Interviewer: The target is an HPt domain-containing protein from Eubacteriales.

Target sequence: MTLKEAYEKLGGDYADTTCRIGEDMLLRLIGILLKDSNYTDICTSLKQQDYEAAFRAAHTLKGVTLNLGLSSLADKTAKLVETLRSVQDTNDIHLAFTDFDSAYRDMDTVFSELLASLALGGVKQ

Starting nanobody, numbered sequentially along the chain: QLQLVESGGGLVQAGGSMRLSCAASRNFYNYVMGWHRQAPGKQRELVAKIFRHVKRYADSVKGRFTISRDNTKNTVYLQMNSLKVEDTAVYYCAAADLNGTDHYWGQGTQVTVSS

Co-folded model of the target and the binder:
């Protein structure tokens, strides 16, 4: 699987993003995204009903996904952010989280497959 | 530095099973972990690799070998079933970080499959 194919699967903008950043830097930033704690922080904060902390983590993750041209995930993250900005109905948070979580796990799966396909193919001592 | 130590190798009869372990010196959640092997006179080859929930296998071991991890013990396993004489090799644990060009290797453990 190529980086271009991964972006196509995720509904991202490969051409614009690689034009701005370059493919090598983009691969590096994808690795950093997969190490990022904001997803786990969202999940933990929501379990604790700490909606301010969930908002901050979701808002940060939204910015990261936009910078990396992951438009589909960014849209769902943005919807989650808006439900957390001023909590009125926790059902809205749950519904937005479900859509966000599905998209995030798809991204994690696709990029994990991409990075695993590239690693340990050529090994130095 | 990530240090890797293999264990569990030895002598086994063809058709038998064996489990290899690889203990890492620290958390490897953000590393691609793998098992390679080198038979006498042959090049080192990838056997299996794991990154989080993604697993990949060489065609020669699919359906017989299973890679797994225990993050609480910082350990990667290779369960080898239906062993064949051609599985005889030194098995190495390997790790690569997500962003780096650096790879880490263990010292290796001998697996010998007798007919």
């Amino acid at each position: 699987m190529t980086l271009k194919e991964a972006y196509e699967k995720l509904g991202g903008d490969y051409a614009d993003t690689t034009c701005r950043i370059g493919e090598d830097m983009l691969l590096r930033l994808i690795g950093i995204l997969l190490k990022d704690s904001n997803y786990t922080d969202i999940c933990t904060s929501l379990k604790q009903q700490d909606y301010e902390a969930a908002f901050r983590a979701a808002h940060t993750l939204k910015g990261v996904t936009l910078n990396l041209g992951l438009s589909s995930l960014a849209d769902k993250t943005a919807k989650l952010v808006e439900t957390l900005r001023s909590v009125q109905d926790t059902n809205d948070i749950h519904l937005a989280f479900t859509d966000f979580d599905s998209a995030y796990r798809d991204m994690d799966t696709v990029f994990s497959e991409l990075l695993a396909s590239l690693a340990l193919g050529g090994v130095k001592q | 530095q990530l240090q890797l130590v293999e264990s569990g190798g030895g002598l086994v009869q063809a058709g038998g099973s064996m489990r290899l372990s690889c203990a890492a010196s620290r958390n490897f959640y953000n590393y691609v972990m793998g098992w390679h092997r080198q038979a006498p006179g042959k090049q080192r080859e990838l056997v299996a690799k794991i990154f989080r929930h993604v697993k990949r296998y060489a065609d020669s071991v699919k359906g017989r070998f299973t890679i797994s991890r225990d993050n609480t013990k910082n350990t990667v396993y290779l369960q080898m079933n239906s062993l064949k004489v051609e599985d005889t090799a030194v098995y190495y644990c390997a790790a690569a970080d997500l962003n780096g060009t650096d790879h880490y290797w263990g010292q290796g453990t001998q697996v010998t499959v007798s007919s």

Designer: All structures and binding effects here are predictions from computer-generated interfaces, not measurements.

Interviewer: The first trial mutates the nanobody with Lys49Ile in CDR2 and Ala95Trp in CDR3. What happens?

Designer: The pair comes out behind in the prediction, so the starting design remains the template. Lys49 hydrogen-bonds to the backbone of target Ala116 and Ala119, which an isoleucine side chain cannot do, while Ala95 only grazes target Leu120. The variant has no reliable placement, so blaming lost bonds or added bulk is inference.

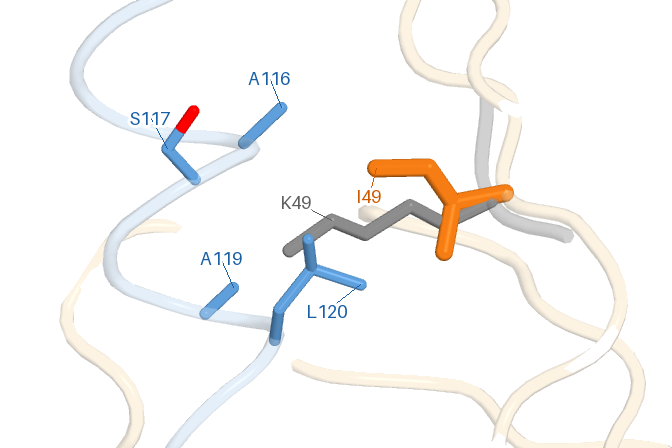
Lys49Ile beside target Ala116, Ser117, Ala119 and Leu120, with the old side chain gray, the new one orange and target residues blue. Each close-up shows one of several predicted models, with close polar atoms joined by dashes; some don't hold up in repeat predictions, and the text doesn't count them.

Interviewer: What about Asn30Tyr in CDR1, with Leu98Phe and Asn99Pro in CDR3?

Designer: They outperform in silico and enter the template. Position 30 still rests against target Lys35. Leu98 lies against target Gly31, Lys35 and Leu115, whereas Phe98 covers Leu115 and Ala119 and makes a backbone hydrogen bond to Lys35. Pro99 keeps target Arg28 and adds Ile32. More hydrophobic contact may explain the shared gain.

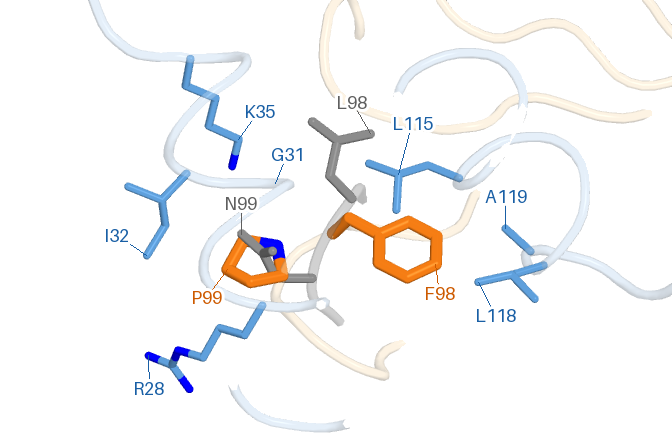
Leu98Phe and Asn99Pro with target Arg28, Ile32, Lys35, Leu115 and Ala119.

Interviewer: And His53Thr in CDR2 with Pro99Ala?

Designer: The prediction is about level, so the template stays. Thr53 gives up faint contacts with target Asp108, Thr109 and Ser112, and Ala99 lets go of target Arg28 and Ile32. Binder Phe98 picks up target Gly31, perhaps compensating.

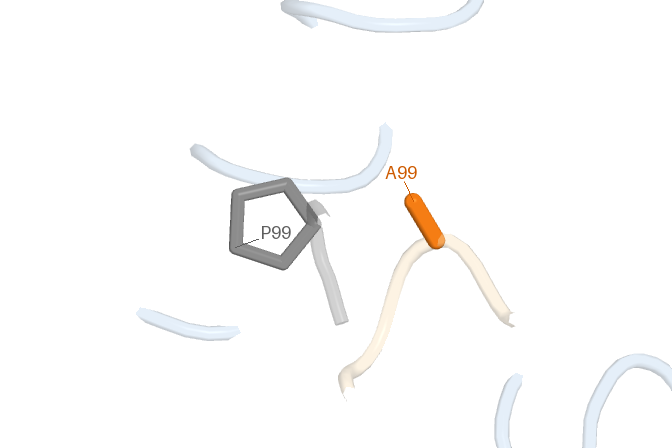
Pro99Ala, with the old binder laid onto the new pose.

Interviewer: How do Val32Ala in CDR1 and Gly100Ile in CDR3 fare?

Designer: They are expected to help, and both are kept. The contacts don't explain why: the smaller Ala32 loosens valine's contact with target Ala119 and Leu120, and position 100 has no lasting target partner before or after.

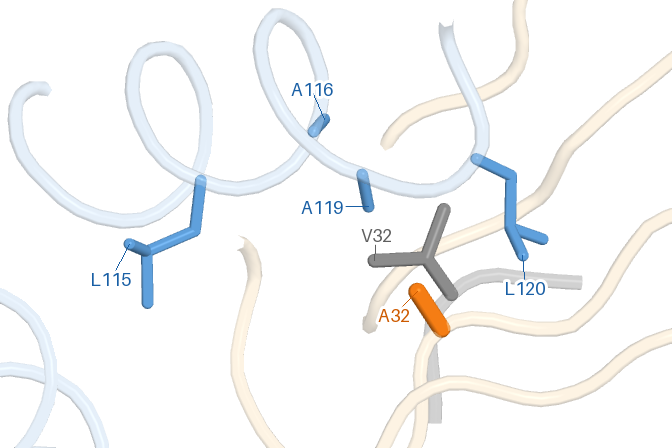
Val32Ala near target Leu115, Ala116, Ala119 and Leu120.

Interviewer: Next are Arg56Tyr in CDR2, and Ala94Tyr and Asp97Tyr in CDR3.

Designer: These come out far behind in the prediction and are dropped. They remove the charges behind two salt bridges, Arg56 to target Glu113 and Asp97 to target Lys35, and put a large ring where Ala94 brushes target Leu120. Either could matter, but the modelled complex is too uncertain to say.

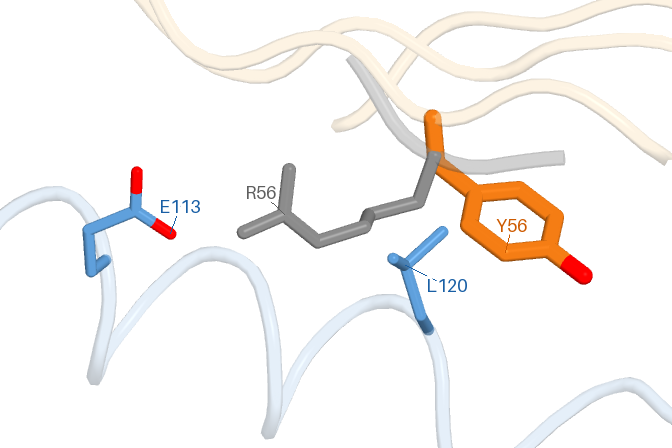
Arg56Tyr with target Glu113 and Leu120.

Interviewer: What do Met33Val in CDR1 and Phe51Tyr in CDR2 do?

Designer: They come out ahead in the prediction and join the template. Position 33 only skims target Leu120 either way. Tyr51 keeps the ring against target Ser112, Leu115 and Ala116 but loses Leu34. Elsewhere, framework Asp59 gains a backbone-to-backbone hydrogen bond with target Lys124 and contact with Gln125, so the benefit may be indirect.

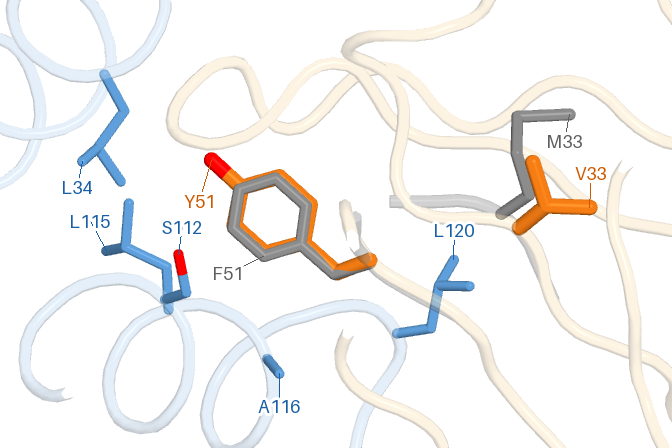
Phe51Tyr and Met33Val with target Leu34, Ser112, Leu115, Ala116 and Leu120.

Interviewer: And Tyr51Met with Phe98Tyr?

Designer: That variant underperforms badly in silico and is discarded. Met51 keeps target Leu115 and Ala116 but loses Ser112, while Tyr98 keeps target Leu115 and Leu118 but loses Leu27. Binder Lys49 also loses its bond to the backbone of target Ser117. A flexible chain may cover this helix less well than a ring, though neither mutation is isolated.

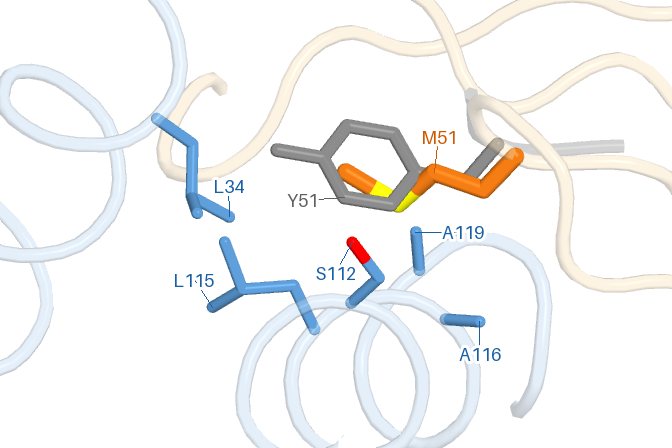
Tyr51Met among target Leu34, Ser112, Leu115 and Ala116.

Interviewer: What about Gly34Ser alone, in CDR1?

Designer: It is expected to hurt greatly, so glycine stays. Gly34 lightly touches target Leu120, and serine loses that touch. Binder Lys49 also loses its bond to target Ser117, and binder Asp59 releases target Lys124 and Gln125. Even a small side chain here may disturb how the target's tail lies on the nanobody.

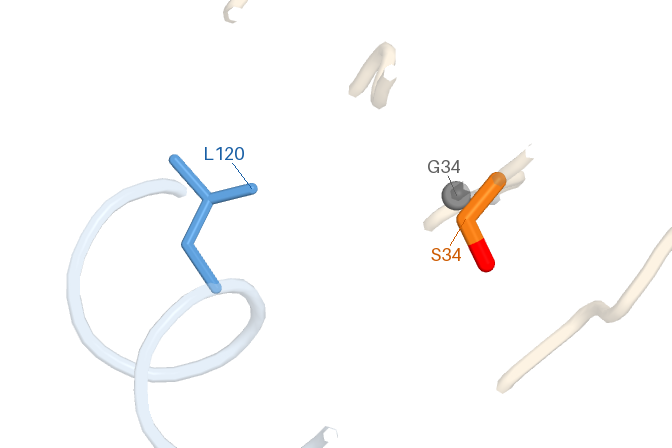
Gly34Ser beside target Leu120.

Interviewer: How does Arg56Ile compare?

Designer: It outperforms the template in silico and is carried forward. Arginine's salt bridge to target Glu113 gives way to nonpolar contact with target Ala116 and Val123. Salt bridges must compete with water, so burying hydrophobic surface is plausibly worth more at this spot.

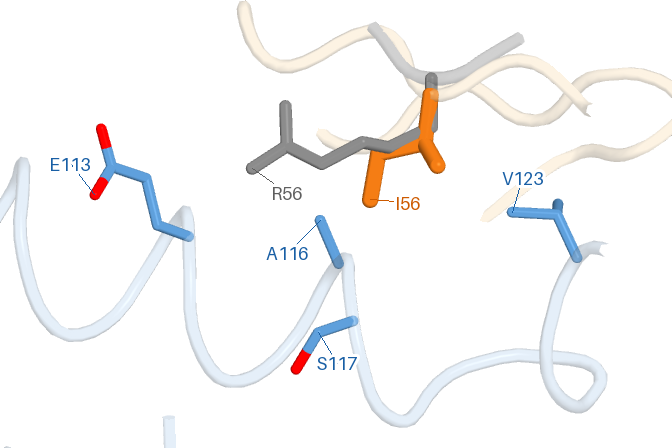
Arg56Ile with target Glu113, Ala116, Ser117 and Val123.

Interviewer: The next trial combines Tyr51Phe with Ala96Tyr and Phe98Tyr in CDR3.

Designer: It comes out far behind in the prediction, leaving the template unchanged. Phe51 adds target Leu34, and Tyr96 reaches target Ala119 as well as Leu120. However, Tyr98 keeps target Leu27 and Leu115 while losing Arg28 and Gly31, and framework Leu46 loses target Leu120. These mixed changes identify no single cause.

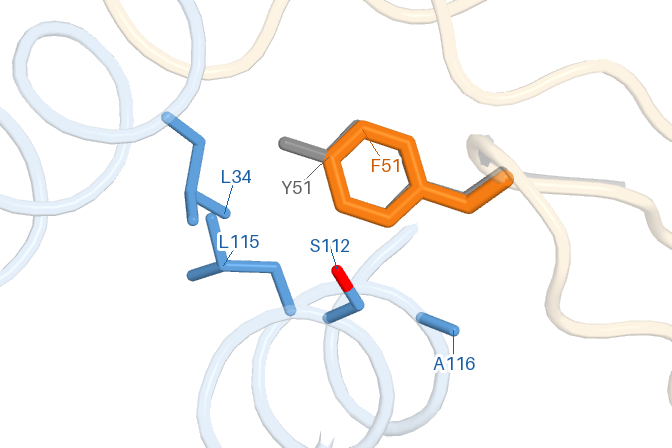
Tyr51Phe against target Leu34, Ser112, Leu115 and Ala116.

Interviewer: What about Phe28Ile in CDR1, with Ala96Phe and Asp102Arg in CDR3?

Designer: Together they are expected to help, and all are kept. Phe96 spans target Ala119 and Leu120, where alanine meets only Leu120. Framework His36 gains a hydrogen bond to that leucine's backbone, although binder Leu46 loses contact with it and binder Asp97 loses its salt bridge to target Lys35. Binder positions 28 and 102 make no consistent target contact, so Phe96 is a plausible but unproven contributor.

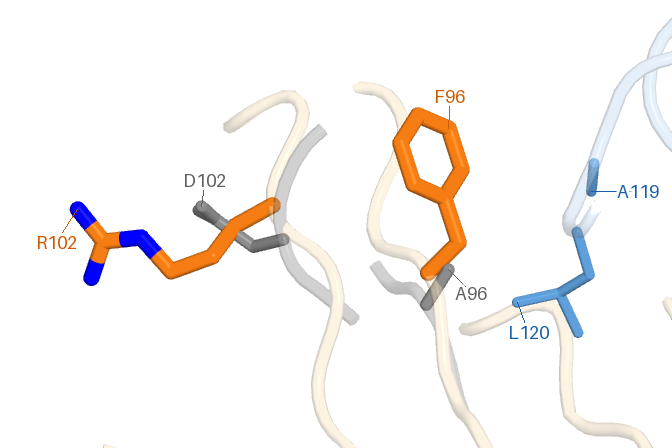
Ala96Phe and Asp102Arg, with target Ala119 and Leu120.

Interviewer: And Tyr29Glu in CDR1?

Designer: It performs about the same in silico and isn't adopted. Neither side chain engages the target steadily, which may explain why such different chemistry is tolerated. Binder Ile56 loses target Ser117 without evident cost.

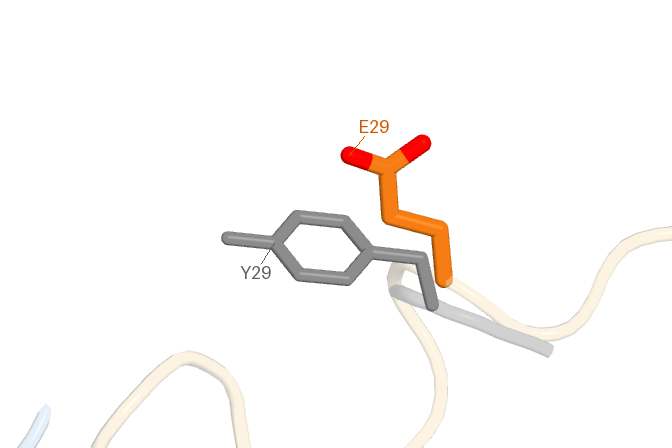
Close-up of Tyr29Glu on the binder.

Interviewer: Suppose Tyr51Trp and Tyr57His in CDR2 accompany Phe98Pro and Thr101Leu in CDR3.

Designer: That set underperforms by a wide margin in silico, and the template stands. In the template, Tyr51 fits against target Leu34, Ser112, Leu115 and Ala116, and Phe98 covers target Leu115 and Ala119. Tyr57 grazes target Val123, and Thr101 meets target Arg28. Tryptophan might crowd its site and proline might distort the loop, but there is no dependable new pose to check.

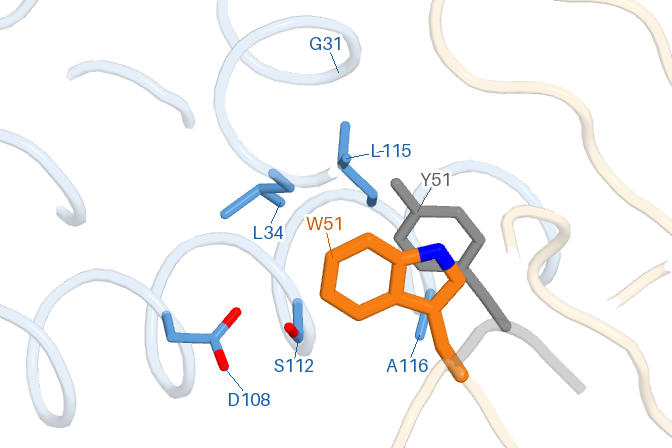
Tyr51Trp near target Leu34, Asp108, Ser112, Leu115 and Ala116.

Interviewer: How about Tyr30Asp, Phe98Tyr, Ile100Lys and Thr101Trp?

Designer: This combination comes out ahead in the prediction and becomes the template. Tyr98 keeps target Leu115 and Ala119, hydrogen-bonds to their backbones, presumably through its hydroxyl, and adds Leu27. The broad Trp101 ring extends from target Arg28 to Asp24 and Leu27. Asp30 stays against target Lys35, and Lys100 just reaches target Arg28. Since Phe98Tyr also appears in two variants that fall far behind, its value may depend on its neighbors.

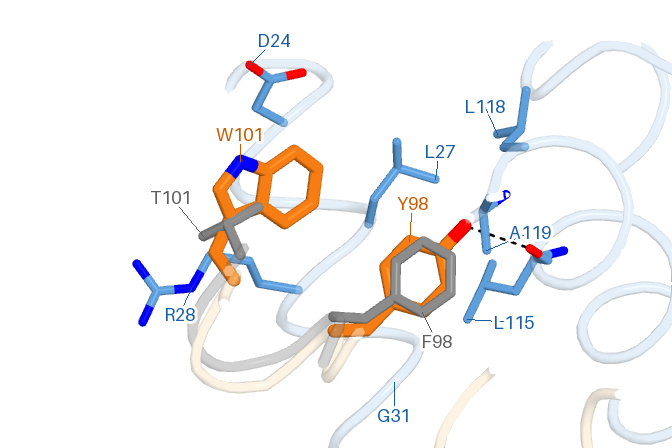
Phe98Tyr and Thr101Trp with target Asp24, Leu27, Arg28, Leu115 and Ala119.

Interviewer: What follows from Asp30Leu, Tyr51Arg and Tyr57Arg?

Designer: They are expected to hurt severely, and none is kept. They remove a negative charge beside target Lys35, replace the ring on target Leu34 and Leu115 with a positive charge, and add another near target Val123. Charge probably suits those nonpolar surfaces poorly, though the variant cannot be placed with confidence.

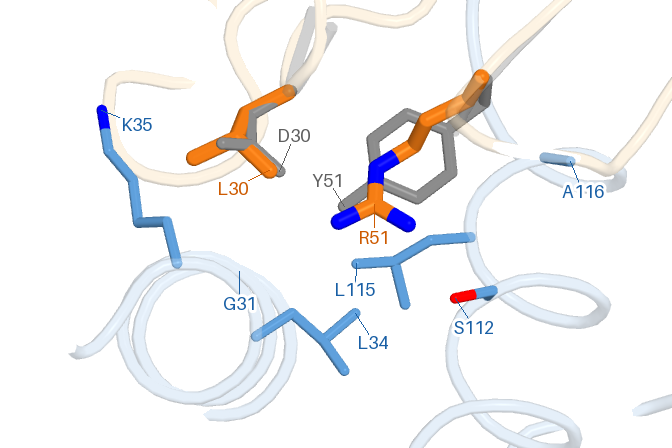
Tyr51Arg and Asp30Leu, laid onto the earlier design's pose, with target Leu34, Lys35, Ser112 and Leu115.

Interviewer: And Ala94Tyr with Pro99Tyr?

Designer: In the prediction they come out far behind, so both are dropped. Pro99 makes a backbone hydrogen bond to target Arg28 and rests on Gly31 and Ile32; Tyr99 retains only Ile32. Despite its size, Tyr94 still only brushes target Leu120. The nanobody shifts, breaking the His36 bond to target Leu120 and bringing framework Arg44 close to target Lys124, where like charges may repel.

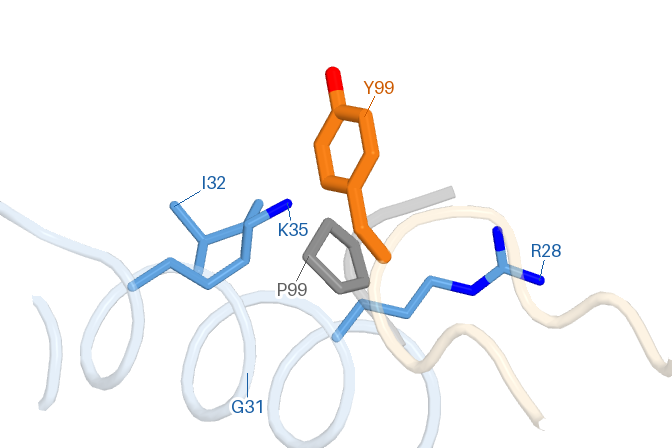
Pro99Tyr beside target Arg28, Gly31, Ile32 and Lys35.

Interviewer: What happens with Asp30Leu and Tyr98Val?

Designer: The pair underperforms in silico, and the template holds. Leu30 still meets target Lys35. Val98 touches target Gly31 and Leu115 but loses Leu27, Ala119 and the hydrogen bonds to the backbone. Valine's short reach and missing hydroxyl are a likely explanation, although Leu30 may contribute.

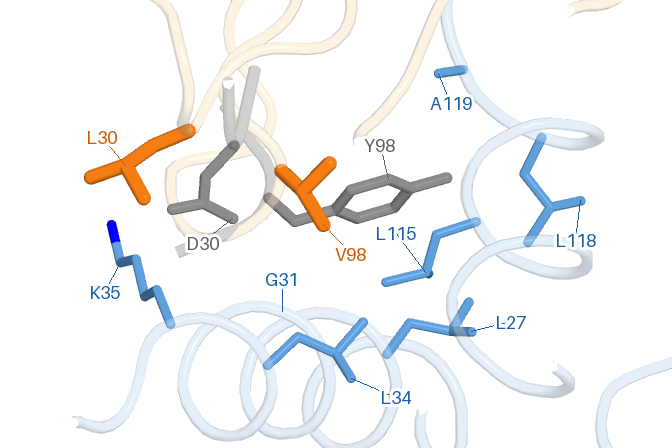
Tyr98Val and Asp30Leu with target Leu27, Gly31, Lys35, Leu115 and Ala119.

Interviewer: How do Tyr51Phe and Trp101Ser fare?

Designer: They come out roughly even in the prediction and aren't adopted. Phe51 keeps all of tyrosine's partners, suggesting the ring matters more than the hydroxyl. Ser101 keeps target Arg28 but loses Asp24 and Leu27, so tryptophan's extra coverage seems dispensable here.

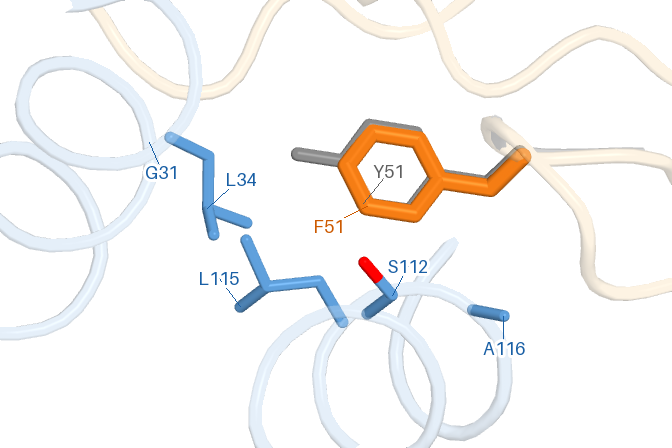
Tyr51Phe with target Gly31, Leu34, Ser112, Leu115 and Ala116.

Interviewer: And Tyr51Phe with Ile56Leu?

Designer: Little change is expected, and the template stays. Phe51 again preserves the ring's contacts, while Leu56 holds target Ala116 and Ser117 but loses Val123. Both mutations largely conserve size and chemistry, which fits the result.

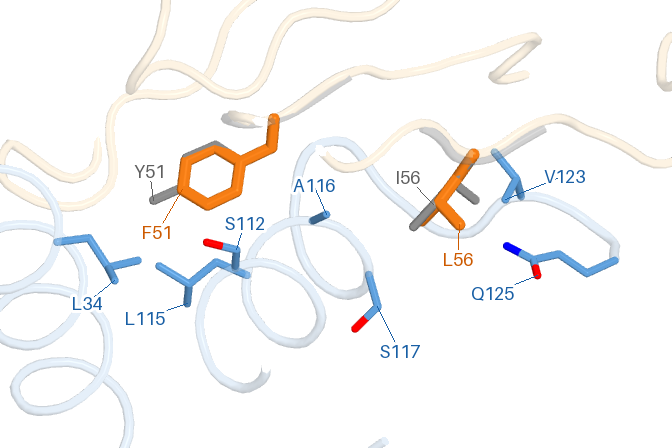
Tyr51Phe and Ile56Leu with target Leu34, Leu115, Ala116, Ser117 and Val123.

Interviewer: Which design is best overall?

Designer: The template formed by the Tyr30Asp, Phe98Tyr, Ile100Lys and Thr101Trp trial. It comes out far ahead of the start in the prediction, with a confidently modelled interface. Relative to the start, it carries Phe28Ile, Asn30Asp, Val32Ala, Met33Val, Phe51Tyr, Arg56Ile, Ala96Phe, Leu98Tyr, Asn99Pro, Gly100Lys, Thr101Trp and Asp102Arg.

Its sequence: QLQLVESGGGLVQAGGSMRLSCAASRNIYDYAVGWHRQAPGKQRELVAKIYRHVKIYADSVKGRFTISRDNTKNTVYLQMNSLKVEDTAVYYCAAFDYPKWRHYWGQGTQVTVSS

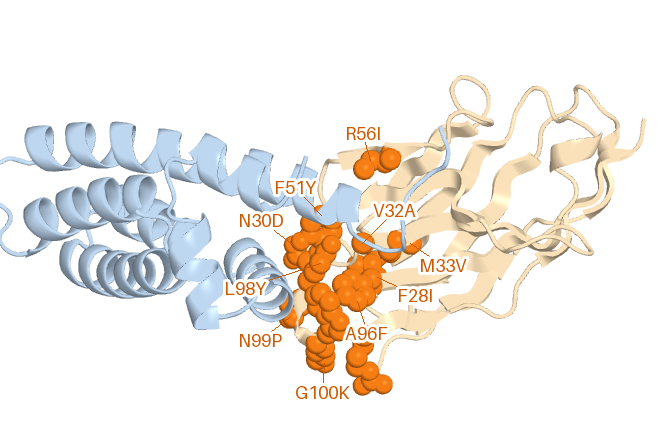
The whole final complex, target pale blue and binder pale orange, with side chains that differ from the start as orange spheres.

Interviewer: So what does this target want from a binder?

Designer: The predictions favor hydrophobic cover on its helices and hydrogen bonds to the backbone leading into its tail. In CDR2, that means tyrosine or phenylalanine at 51 against target Leu34 and Leu115, and isoleucine or leucine at 56 against target Ala116. Binder Lys49 supplies bonds to the backbone, and binder Arg52, never varied, pairs with target Asp108.

In CDR3, they favor Phe96 on target Leu120 together with an aromatic ring at 98 on target Leu115, where tyrosine can add hydrogen bonds. Binder Pro99 and Trp101 extend the interface around target Arg28, though variants with small residues there hold level. Framework His36, Leu46 and Asp59 secure the tail.

The clearest thing to avoid is replacing binder Gly34, where serine alone is expected to hurt greatly. With less certainty, because the mutations come in groups, the predictions also disfavor losing Lys49, bulky rings at binder positions 94, 95 or 99, leucine at 30, methionine, tryptophan or arginine at 51, and valine or proline at 98.